# Mutating a minibinder against a calcineurin-like phosphoesterase domain-containing protein

The target was a calcineurin-like phosphoesterase domain-containing protein, possibly just one domain of it.

Target sequence: MNAPSHYIFTHKGVDKVVCAHAGIRDDFIGKENKRIKDFCRYGDVAGMDEKGKPIRKDWFLQHQGNLCIVWGHDPKPEPLIVNNTINIDQGLVFGGKLTAYRYPENTFEFVHAIKNYSGKVEDNPLNKKD

Starting minibinder sequence: MSIEIDPKKKTMKIEKDGISIELDGKNLKIEVDGKNVMDVPFKAFSKNEDDPYVIIGFMLILFPFAEKFKKFLKKL

A model of the two together, with the target as the first chain:
Amino acid sequence: MNAPSHYIFTHKGVDKVVCAHAGIRDDFIGKENKRIKDFCRYGDVAGMDEKGKPIRKDWFLQHQGNLCIVWGHDPKPEPLIVNNTINIDQGLVFGGKLTAYRYPENTFEFVHAIKNYSGKVEDNPLNKKD
Amino acid sequence: MSIEIDPKKKTMKIEKDGISIELDGKNLKIEVDGKNVMDVPFKAFSKNEDDPYVIIGFMLILFPFAEKFKKFLKKL
């Protein structure tokens, strides 16, 4: 099955919201190739550090225009809203919460996880927030 | 990974890497490594007056099918 790298949602005949698993660049929206699929799946990775961990770039700082980009993959304790991009991954599987975004209201709903994260505290990405 | 989605019945069953997500038409149940982390009524996301979209976080991470997924979102 060829799942698309991102989805574009229209409202009253106009594109309004783009959903991409780990984000998307403006020049990739509406296009499909392997580079775009990899970006949308893994995010803006600029290589690996000396410990083998991905070096992530902040692609959302360059986003312009009226399309709202909804993304996740990189968990944040609260929704990160920058330049009309919205991170809605609040780390449910790490003991955080499940986030839903309502368009066009631009509001959020949250349901908290029942249990705390059972792994090591130092490995929980929600505890490494800057 | 296994994925079952039925937009008409509003059901969904996804299993991937120790994560189990099940929507049975009324309730959303999520398990991680066999442990229940969420079991709630799904109705919290249901209010639609002007063709609104409700985008739920796990749908960004786990979904495979564009057309069935769009239909599912519109019926929320």

All structures and changes in binding described here were computed, and none was measured.

## The binder's periphery and pairing strand

Round 1 put arginine in place of the binder's Asn36 and tyrosine in place of Ala66, neither of which had steady target contact. The pair was predicted to impair binding, and the starting design remained the reference, the best design so far. The variant could not be placed reliably on the target, and the contacts offered no explanation.

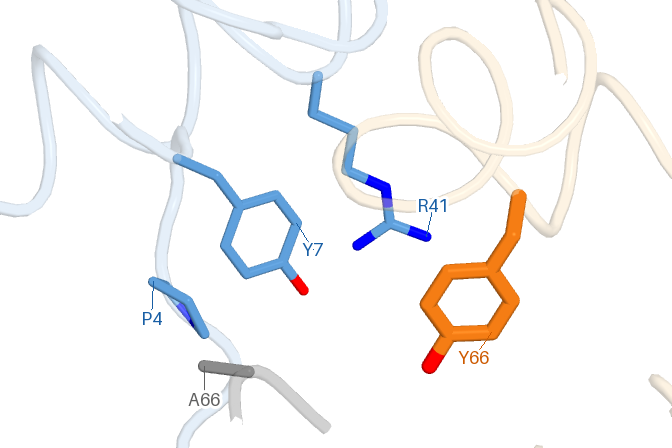
Tyrosine (orange) in place of binder Ala66 (gray), with the variant laid onto the earlier pose near target Pro4, Tyr7 and Arg41 (blue). Only one of the repeated predictions is pictured each time, with dashes for its possible hydrogen bonds; the discussion ignores those that don't recur across predictions.

Round 2 introduced aspartate in place of Lys26, which lay outside the interface, and phenylalanine in place of Tyr53. The tyrosine had packed against the target's Phe9, Thr10 and Tyr103, hydrogen-bonded to Thr10's backbone and paired backbones with Tyr103. Computed binding went up, and both mutations entered the reference. Phe53 kept the pairing and lay against Phe9, Val17 and Tyr103, a hydrophobic patch that may suit a ring without a hydroxyl. The binder's Asp50 also gained a salt bridge to target Lys12. Asp26 made no steady contact, though its contribution was not tested separately.

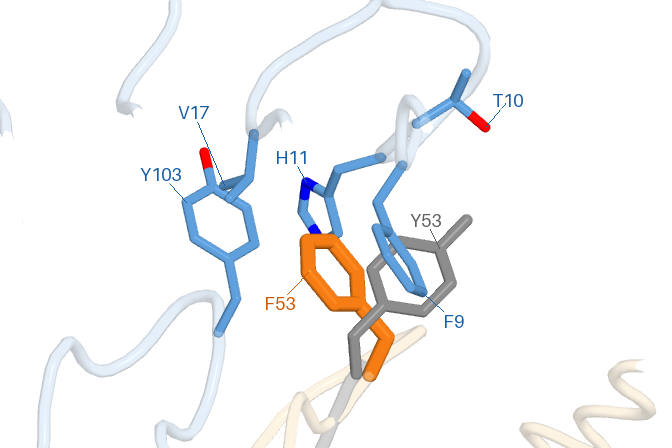
Phenylalanine in place of binder Tyr53, with target Phe9, Thr10, His11, Val17 and Tyr103.

In round 3, histidine stood in place of the binder's Met38, a strand residue with no lasting target contact. Predicted binding was essentially unchanged, and the mutation was dropped. The histidine likewise stayed clear of the target, which probably explained the indifference.

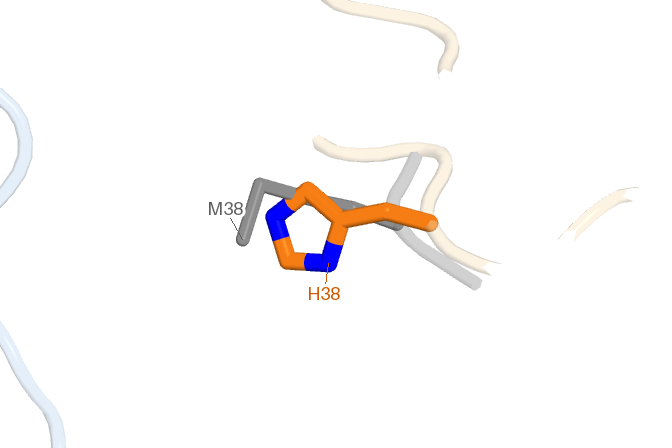
Histidine in place of binder Met38, with no target residue close enough to draw.

## The start of the first helix and the loop beside Glu105

Round 4 tried tyrosine in place of Phe58, which rested on the target's Leu92 and Leu98. Computed binding held about level, so the reference stood. Tyr58 covered the same two leucines, suggesting that the ring did the work and the hydroxyl was merely tolerated.

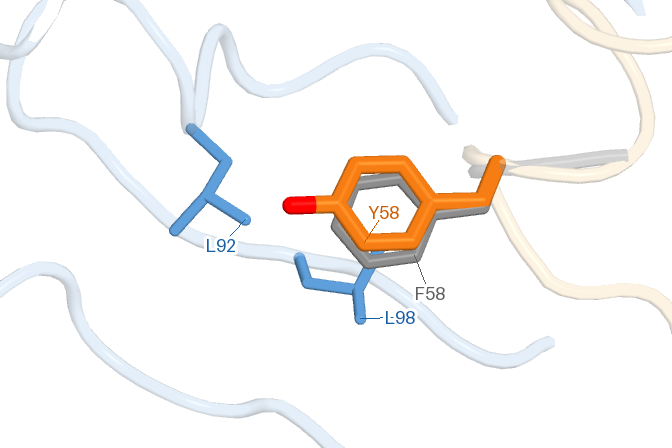
Tyrosine in place of binder Phe58, with target Leu92 and Leu98.

Round 5 again used tyrosine in place of Phe58, now with serine in place of Asp51. The aspartate had touched the target's His11 and hydrogen-bonded to His11 and the backbone of Lys12. This combination was predicted to boost binding and became the reference. Ser51 formed a hydrogen bond to target Glu105, while Tyr58 kept the leucine contacts. Since the tyrosine alone had been neutral, the serine was the likely source of the gain: a neutral hydroxyl can donate to a glutamate that an aspartate would repel.

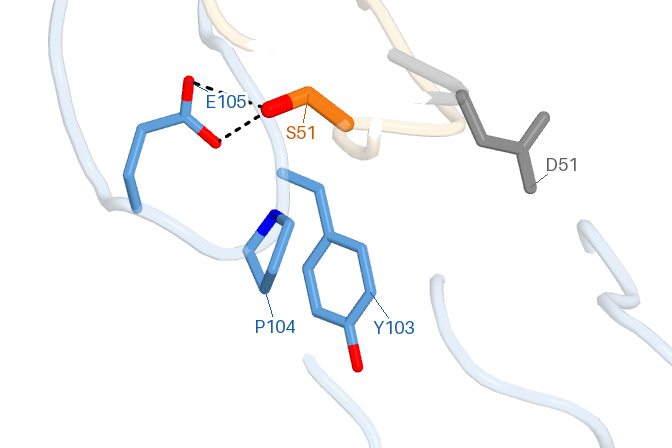
Serine in place of binder Asp51, with the old binder laid onto the new pose beside target Tyr103, Pro104 and Glu105.

Round 6 placed alanine in place of Pro52, a strand residue packed against the target's His11 and Tyr103. Computed binding rose sharply, and the mutation was carried forward. Ala52 still touched His11 and now formed a backbone hydrogen bond with Tyr103. Proline lacks the amide hydrogen that alanine supplies, so the mutation probably extended the pairing between binder and target strands. Farther away, the binder's Met38 reached target Ile114, and its Phe65 reached target Tyr42.

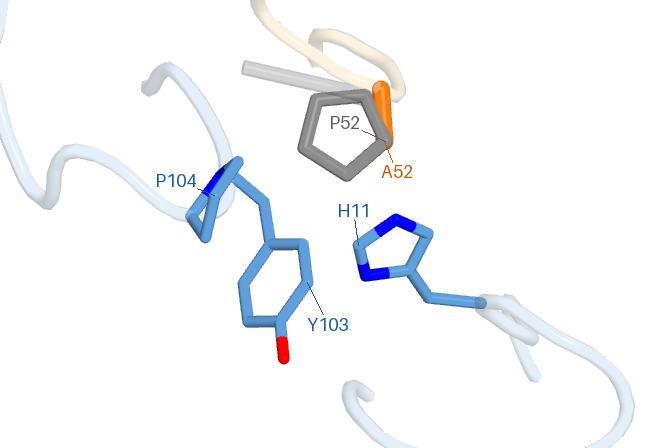
Alanine in place of binder Pro52, with target His11, Tyr103 and Pro104.

## Hydrophobic contacts around Cys19 and His21

Round 7 combined phenylalanine in place of Ile61 with lysine in place of Phe65. Ile61 had touched the target's Leu126, and Phe65 its His21, Arg41 and Tyr42. The mutations were predicted to diminish binding and were discarded. Phe61 moved onto His21 and Val93, and Lys65 lost Tyr42. The bulkier ring at 61 or the positive charge beside target Arg41 could have been responsible.

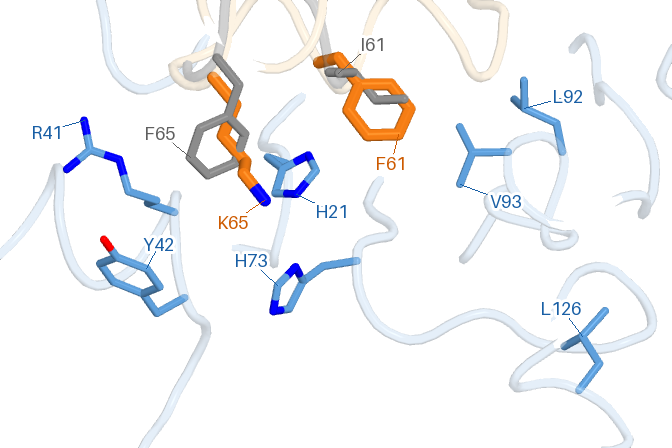
Phenylalanine in place of binder Ile61 and lysine in place of Phe65, with target His21, Arg41, Tyr42, Val93 and Leu126 among the neighbors.

Round 8 paired valine in place of Ile55 with histidine in place of Phe65. Besides pairing backbones with target Tyr101, Ile55 had packed on Phe9, Cys19 and Val70; Phe65 had contacted His21, Arg41 and Tyr42. Computed binding fell steeply, leaving the reference unchanged. Val55, one carbon shorter, no longer reached Cys19, and His65 missed Tyr42. Both sites plausibly needed the larger hydrophobic side chain, but their effects could not be separated.

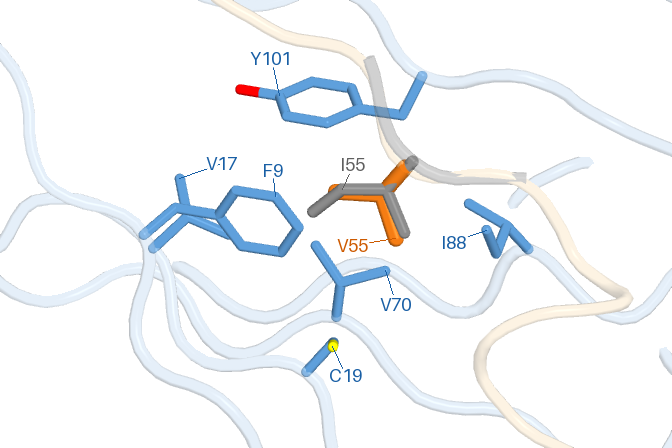
Valine in place of binder Ile55, with target Phe9, Val17, Cys19, Val70, Ile88 and Tyr101.

## The flank facing Leu98 and Arg102

In round 9, the binder received isoleucine in place of Leu28 and glutamine in place of Phe45. The old residues had only grazed the target's Leu98 and Arg102, respectively. The pair was predicted to impair binding severely and was not kept. No dependable pose emerged. Such slight contacts could hardly explain the loss, so one or both residues may have supported the binder's own fold.

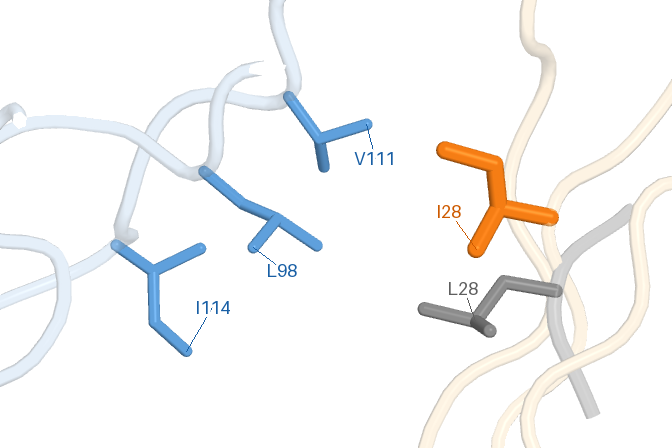
Isoleucine in place of binder Leu28, with target Leu98, Val111 and Ile114.

Round 10 tested threonine in place of Ser46, a loop residue lying against target Arg102. Computed binding went down by a wide margin, and serine was retained. Thr46 still touched Arg102, but the binder's Met38, Phe42 and Ile61 lost their contacts with target Ile114, Leu98 and Leu126, respectively. The branched side chain may have strained the loop and shifted the binder, although the local contact showed no cause.

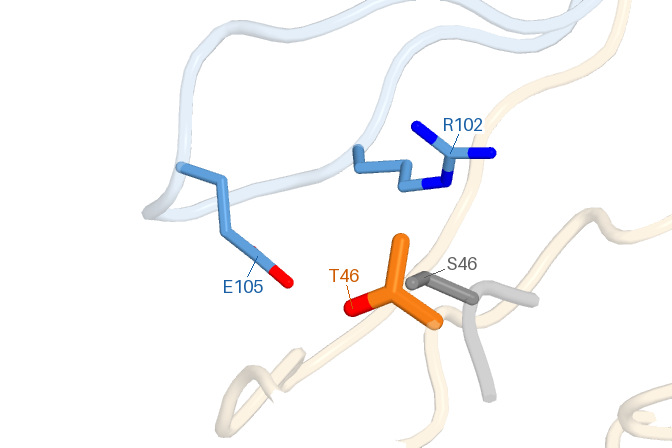
Threonine in place of binder Ser46, with target Arg102 and Glu105.

## The Trp71 pocket and neighboring patches

Round 11 brought proline in place of Val40, which touched target Ile114, and methionine in place of Leu60. The leucine had sat against the target's Cys19, Trp71 and Ile88, with its backbone hydrogen-bonded to His21. Predicted binding dropped greatly, and neither mutation was adopted. The complex had no reliable pose. Proline may have broken the binder's strand, or methionine may have fitted the pocket poorly.

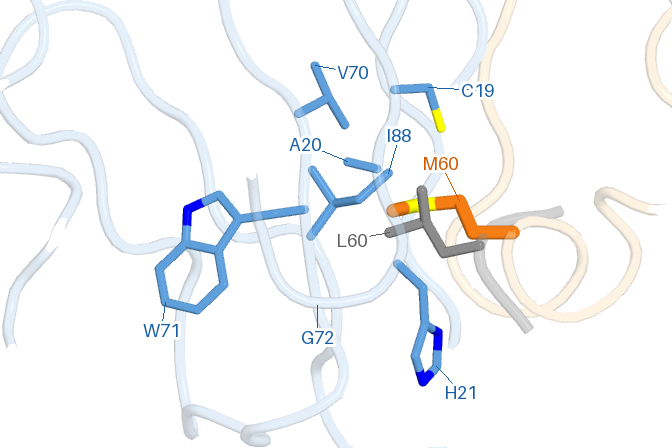
Methionine in place of binder Leu60, with target residues including Cys19, His21, Trp71 and Ile88.

Round 12 used leucine in place of Phe53 and aspartate in place of Lys68. Phe53 had packed on the target's Phe9, Val17 and Tyr103, while Lys68 had formed a salt bridge with Asp130 and a hydrogen bond to Lys128's backbone. Computed binding went down, so the reference stayed. Leu53 kept the same partners, but Asp68 lost both bonds and only brushed target Pro125 and Leu126. Reversing the charge near Asp130 was a plausible cause, though the lost ring at 53 may also have mattered.

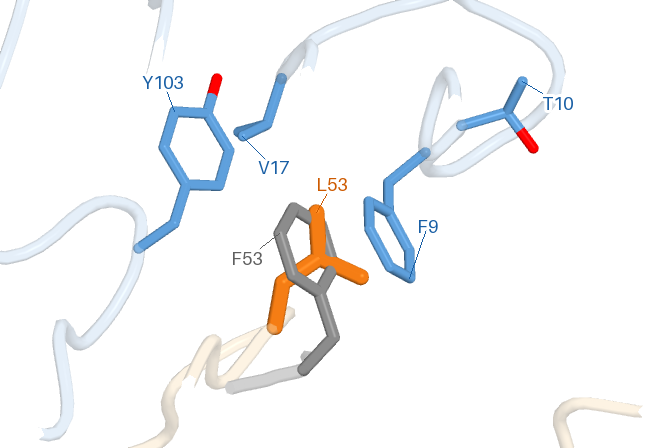
Leucine in place of binder Phe53, with target Phe9, Thr10, Val17 and Tyr103.

Round 13 made one mutation, threonine in place of Leu60, the residue seated against target Cys19, Trp71 and Ile88. It was predicted to diminish binding greatly and was rejected. Thr60 touched the same residues and kept the backbone bond to His21. Being shorter and partly polar, it probably filled this hydrophobic pocket less well despite having the same neighbors.

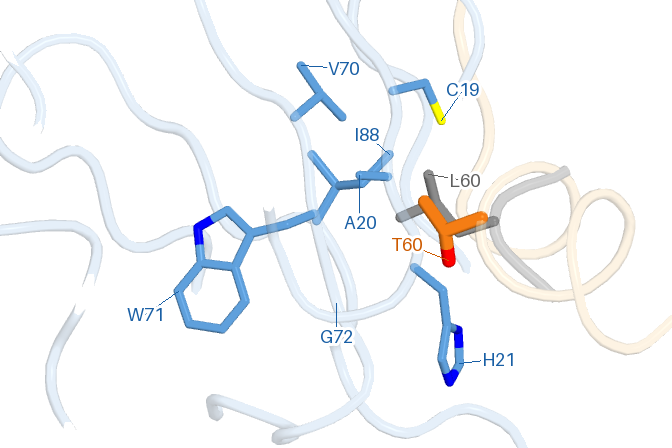
Threonine in place of binder Leu60, with target residues including Cys19, His21, Trp71 and Ile88.

Round 14 put leucine in place of both Ile3 and Ile61, which had touched the target's Tyr7 and Leu126, respectively. The swaps were predicted to impair binding and were set aside. Leu3 added a contact with Phe9, but Leu61 left Leu126 and barely met His21. The binder's adjacent loop residue Pro64 also lost its hold on target His21 and Arg41. As in round 7, isoleucine's shape at 61 may have mattered, although neither round isolated it.

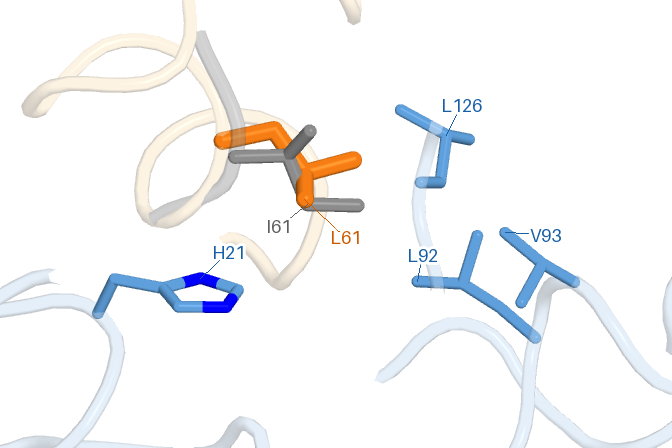
Leucine in place of binder Ile61, with target His21, Leu92, Val93 and Leu126.

## The edges and center of the interface

Round 15 combined isoleucine in place of the binder's Met1, which touched target Tyr7, with arginine in place of Glu49. The glutamate had hydrogen-bonded to target Thr107 while lying against the like-charged Glu105. Computed binding fell heavily, and the reference was kept. Ile1 had no steady contact, and Arg49 lost the Thr107 bond and only skimmed Glu105. The opposite charge thus yielded no salt bridge, and either lost contact may have contributed to the decline.

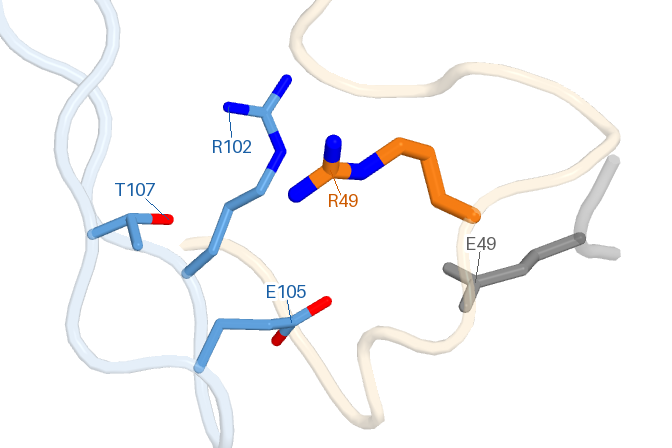
Arginine in place of binder Glu49, with the old binder laid onto the new pose beside target Arg102, Glu105 and Thr107.

Round 16 put proline in place of Ala52 and serine in place of Gly57. The old residues had formed backbone hydrogen bonds with target Tyr103 and Thr99, respectively, and Ala52 had touched His11. A large loss of binding was predicted, and both mutations were dropped. Pro52 gave up the Tyr103 bond, undoing round 6, which probably accounted for much of the loss. Ser57 kept the Thr99 pairing, added another bond to that backbone and touched Ile88; its own effect remained unknown.

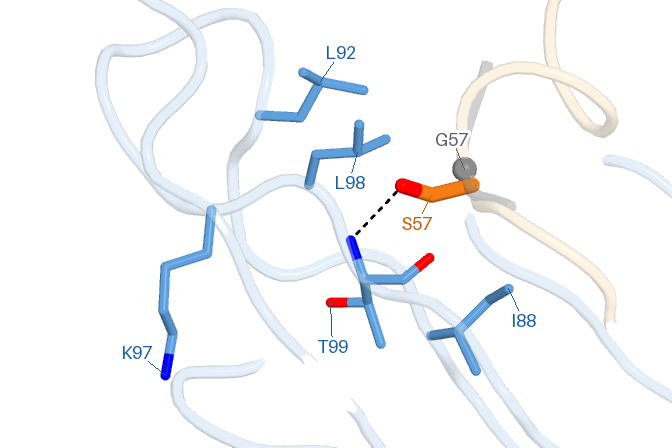
Serine in place of binder Gly57, with target Ile88, Leu92, Lys97, Leu98 and Thr99.

Round 17 introduced histidine in place of the binder's Phe42 and asparagine in place of Leu60. Phe42 had packed on the target's Leu98, Ala100, Glu109, Phe110 and Val111, and Leu60 on Cys19, Trp71 and Ile88. The pair was predicted to impair binding drastically and was not kept. No trustworthy pose was found, plausibly because two hydrophobic anchors had become polar at once.

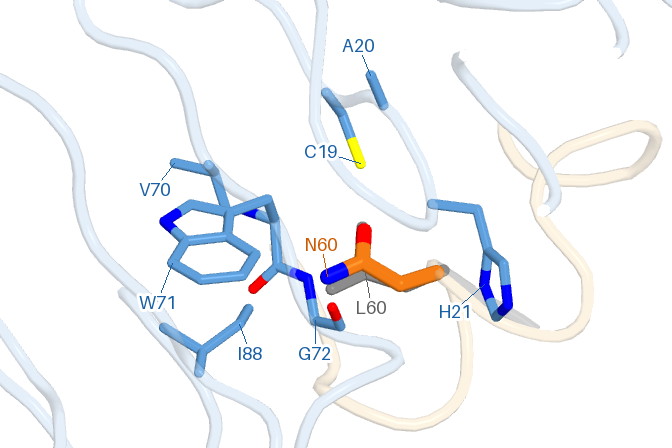
Asparagine in place of binder Leu60, with target residues including Cys19, His21, Trp71 and Ile88.

## What the target wants from a binder

The best design came from round 6 and carried Asp26, Ser51, Ala52, Phe53 and Tyr58. Its predicted binding was far better than the starting design's, and its interface was modelled with confidence.

Final sequence: MSIEIDPKKKTMKIEKDGISIELDGDNLKIEVDGKNVMDVPFKAFSKNEDSAFVIIGYMLILFPFAEKFKKFLKKL

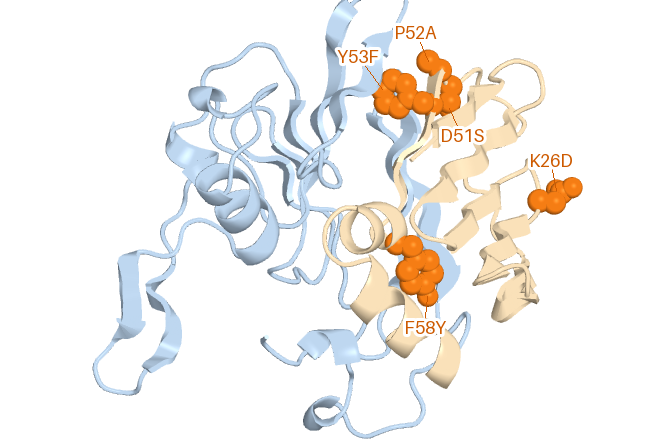
The final complex, with the target pale blue, the binder pale orange and the side chains differing from the start as orange spheres.

The predictions favored a binder strand, running from position 52 into Gly57, that paired backbones with the target's Tyr103, Tyr101 and Thr99, with alanine preferred to proline at 52. Hydrophobic binder side chains surrounded this pairing: Phe53 on target Phe9 and Val17, Ile55 on Cys19 and Val70, either phenylalanine or tyrosine at 58 on Leu92 and Leu98, and Leu60 against Trp71 and Ile88.

Farther out, the favored design kept its Phe42 on the target's Leu98 and Val111, Ile61 on Leu126, and Phe65 on Tyr42, though these were mutated only alongside other positions. At the polar edges, it offered Ser51 to target Glu105, Glu49 to Thr107 and Lys68 to Asp130.

The clearest things to avoid, according to the predictions, were proline at 52 and threonine at 46 or 60. Paired mutations also argued, less directly, against shrinking the hydrophobic anchors, making them polar, or placing a negative charge at 68.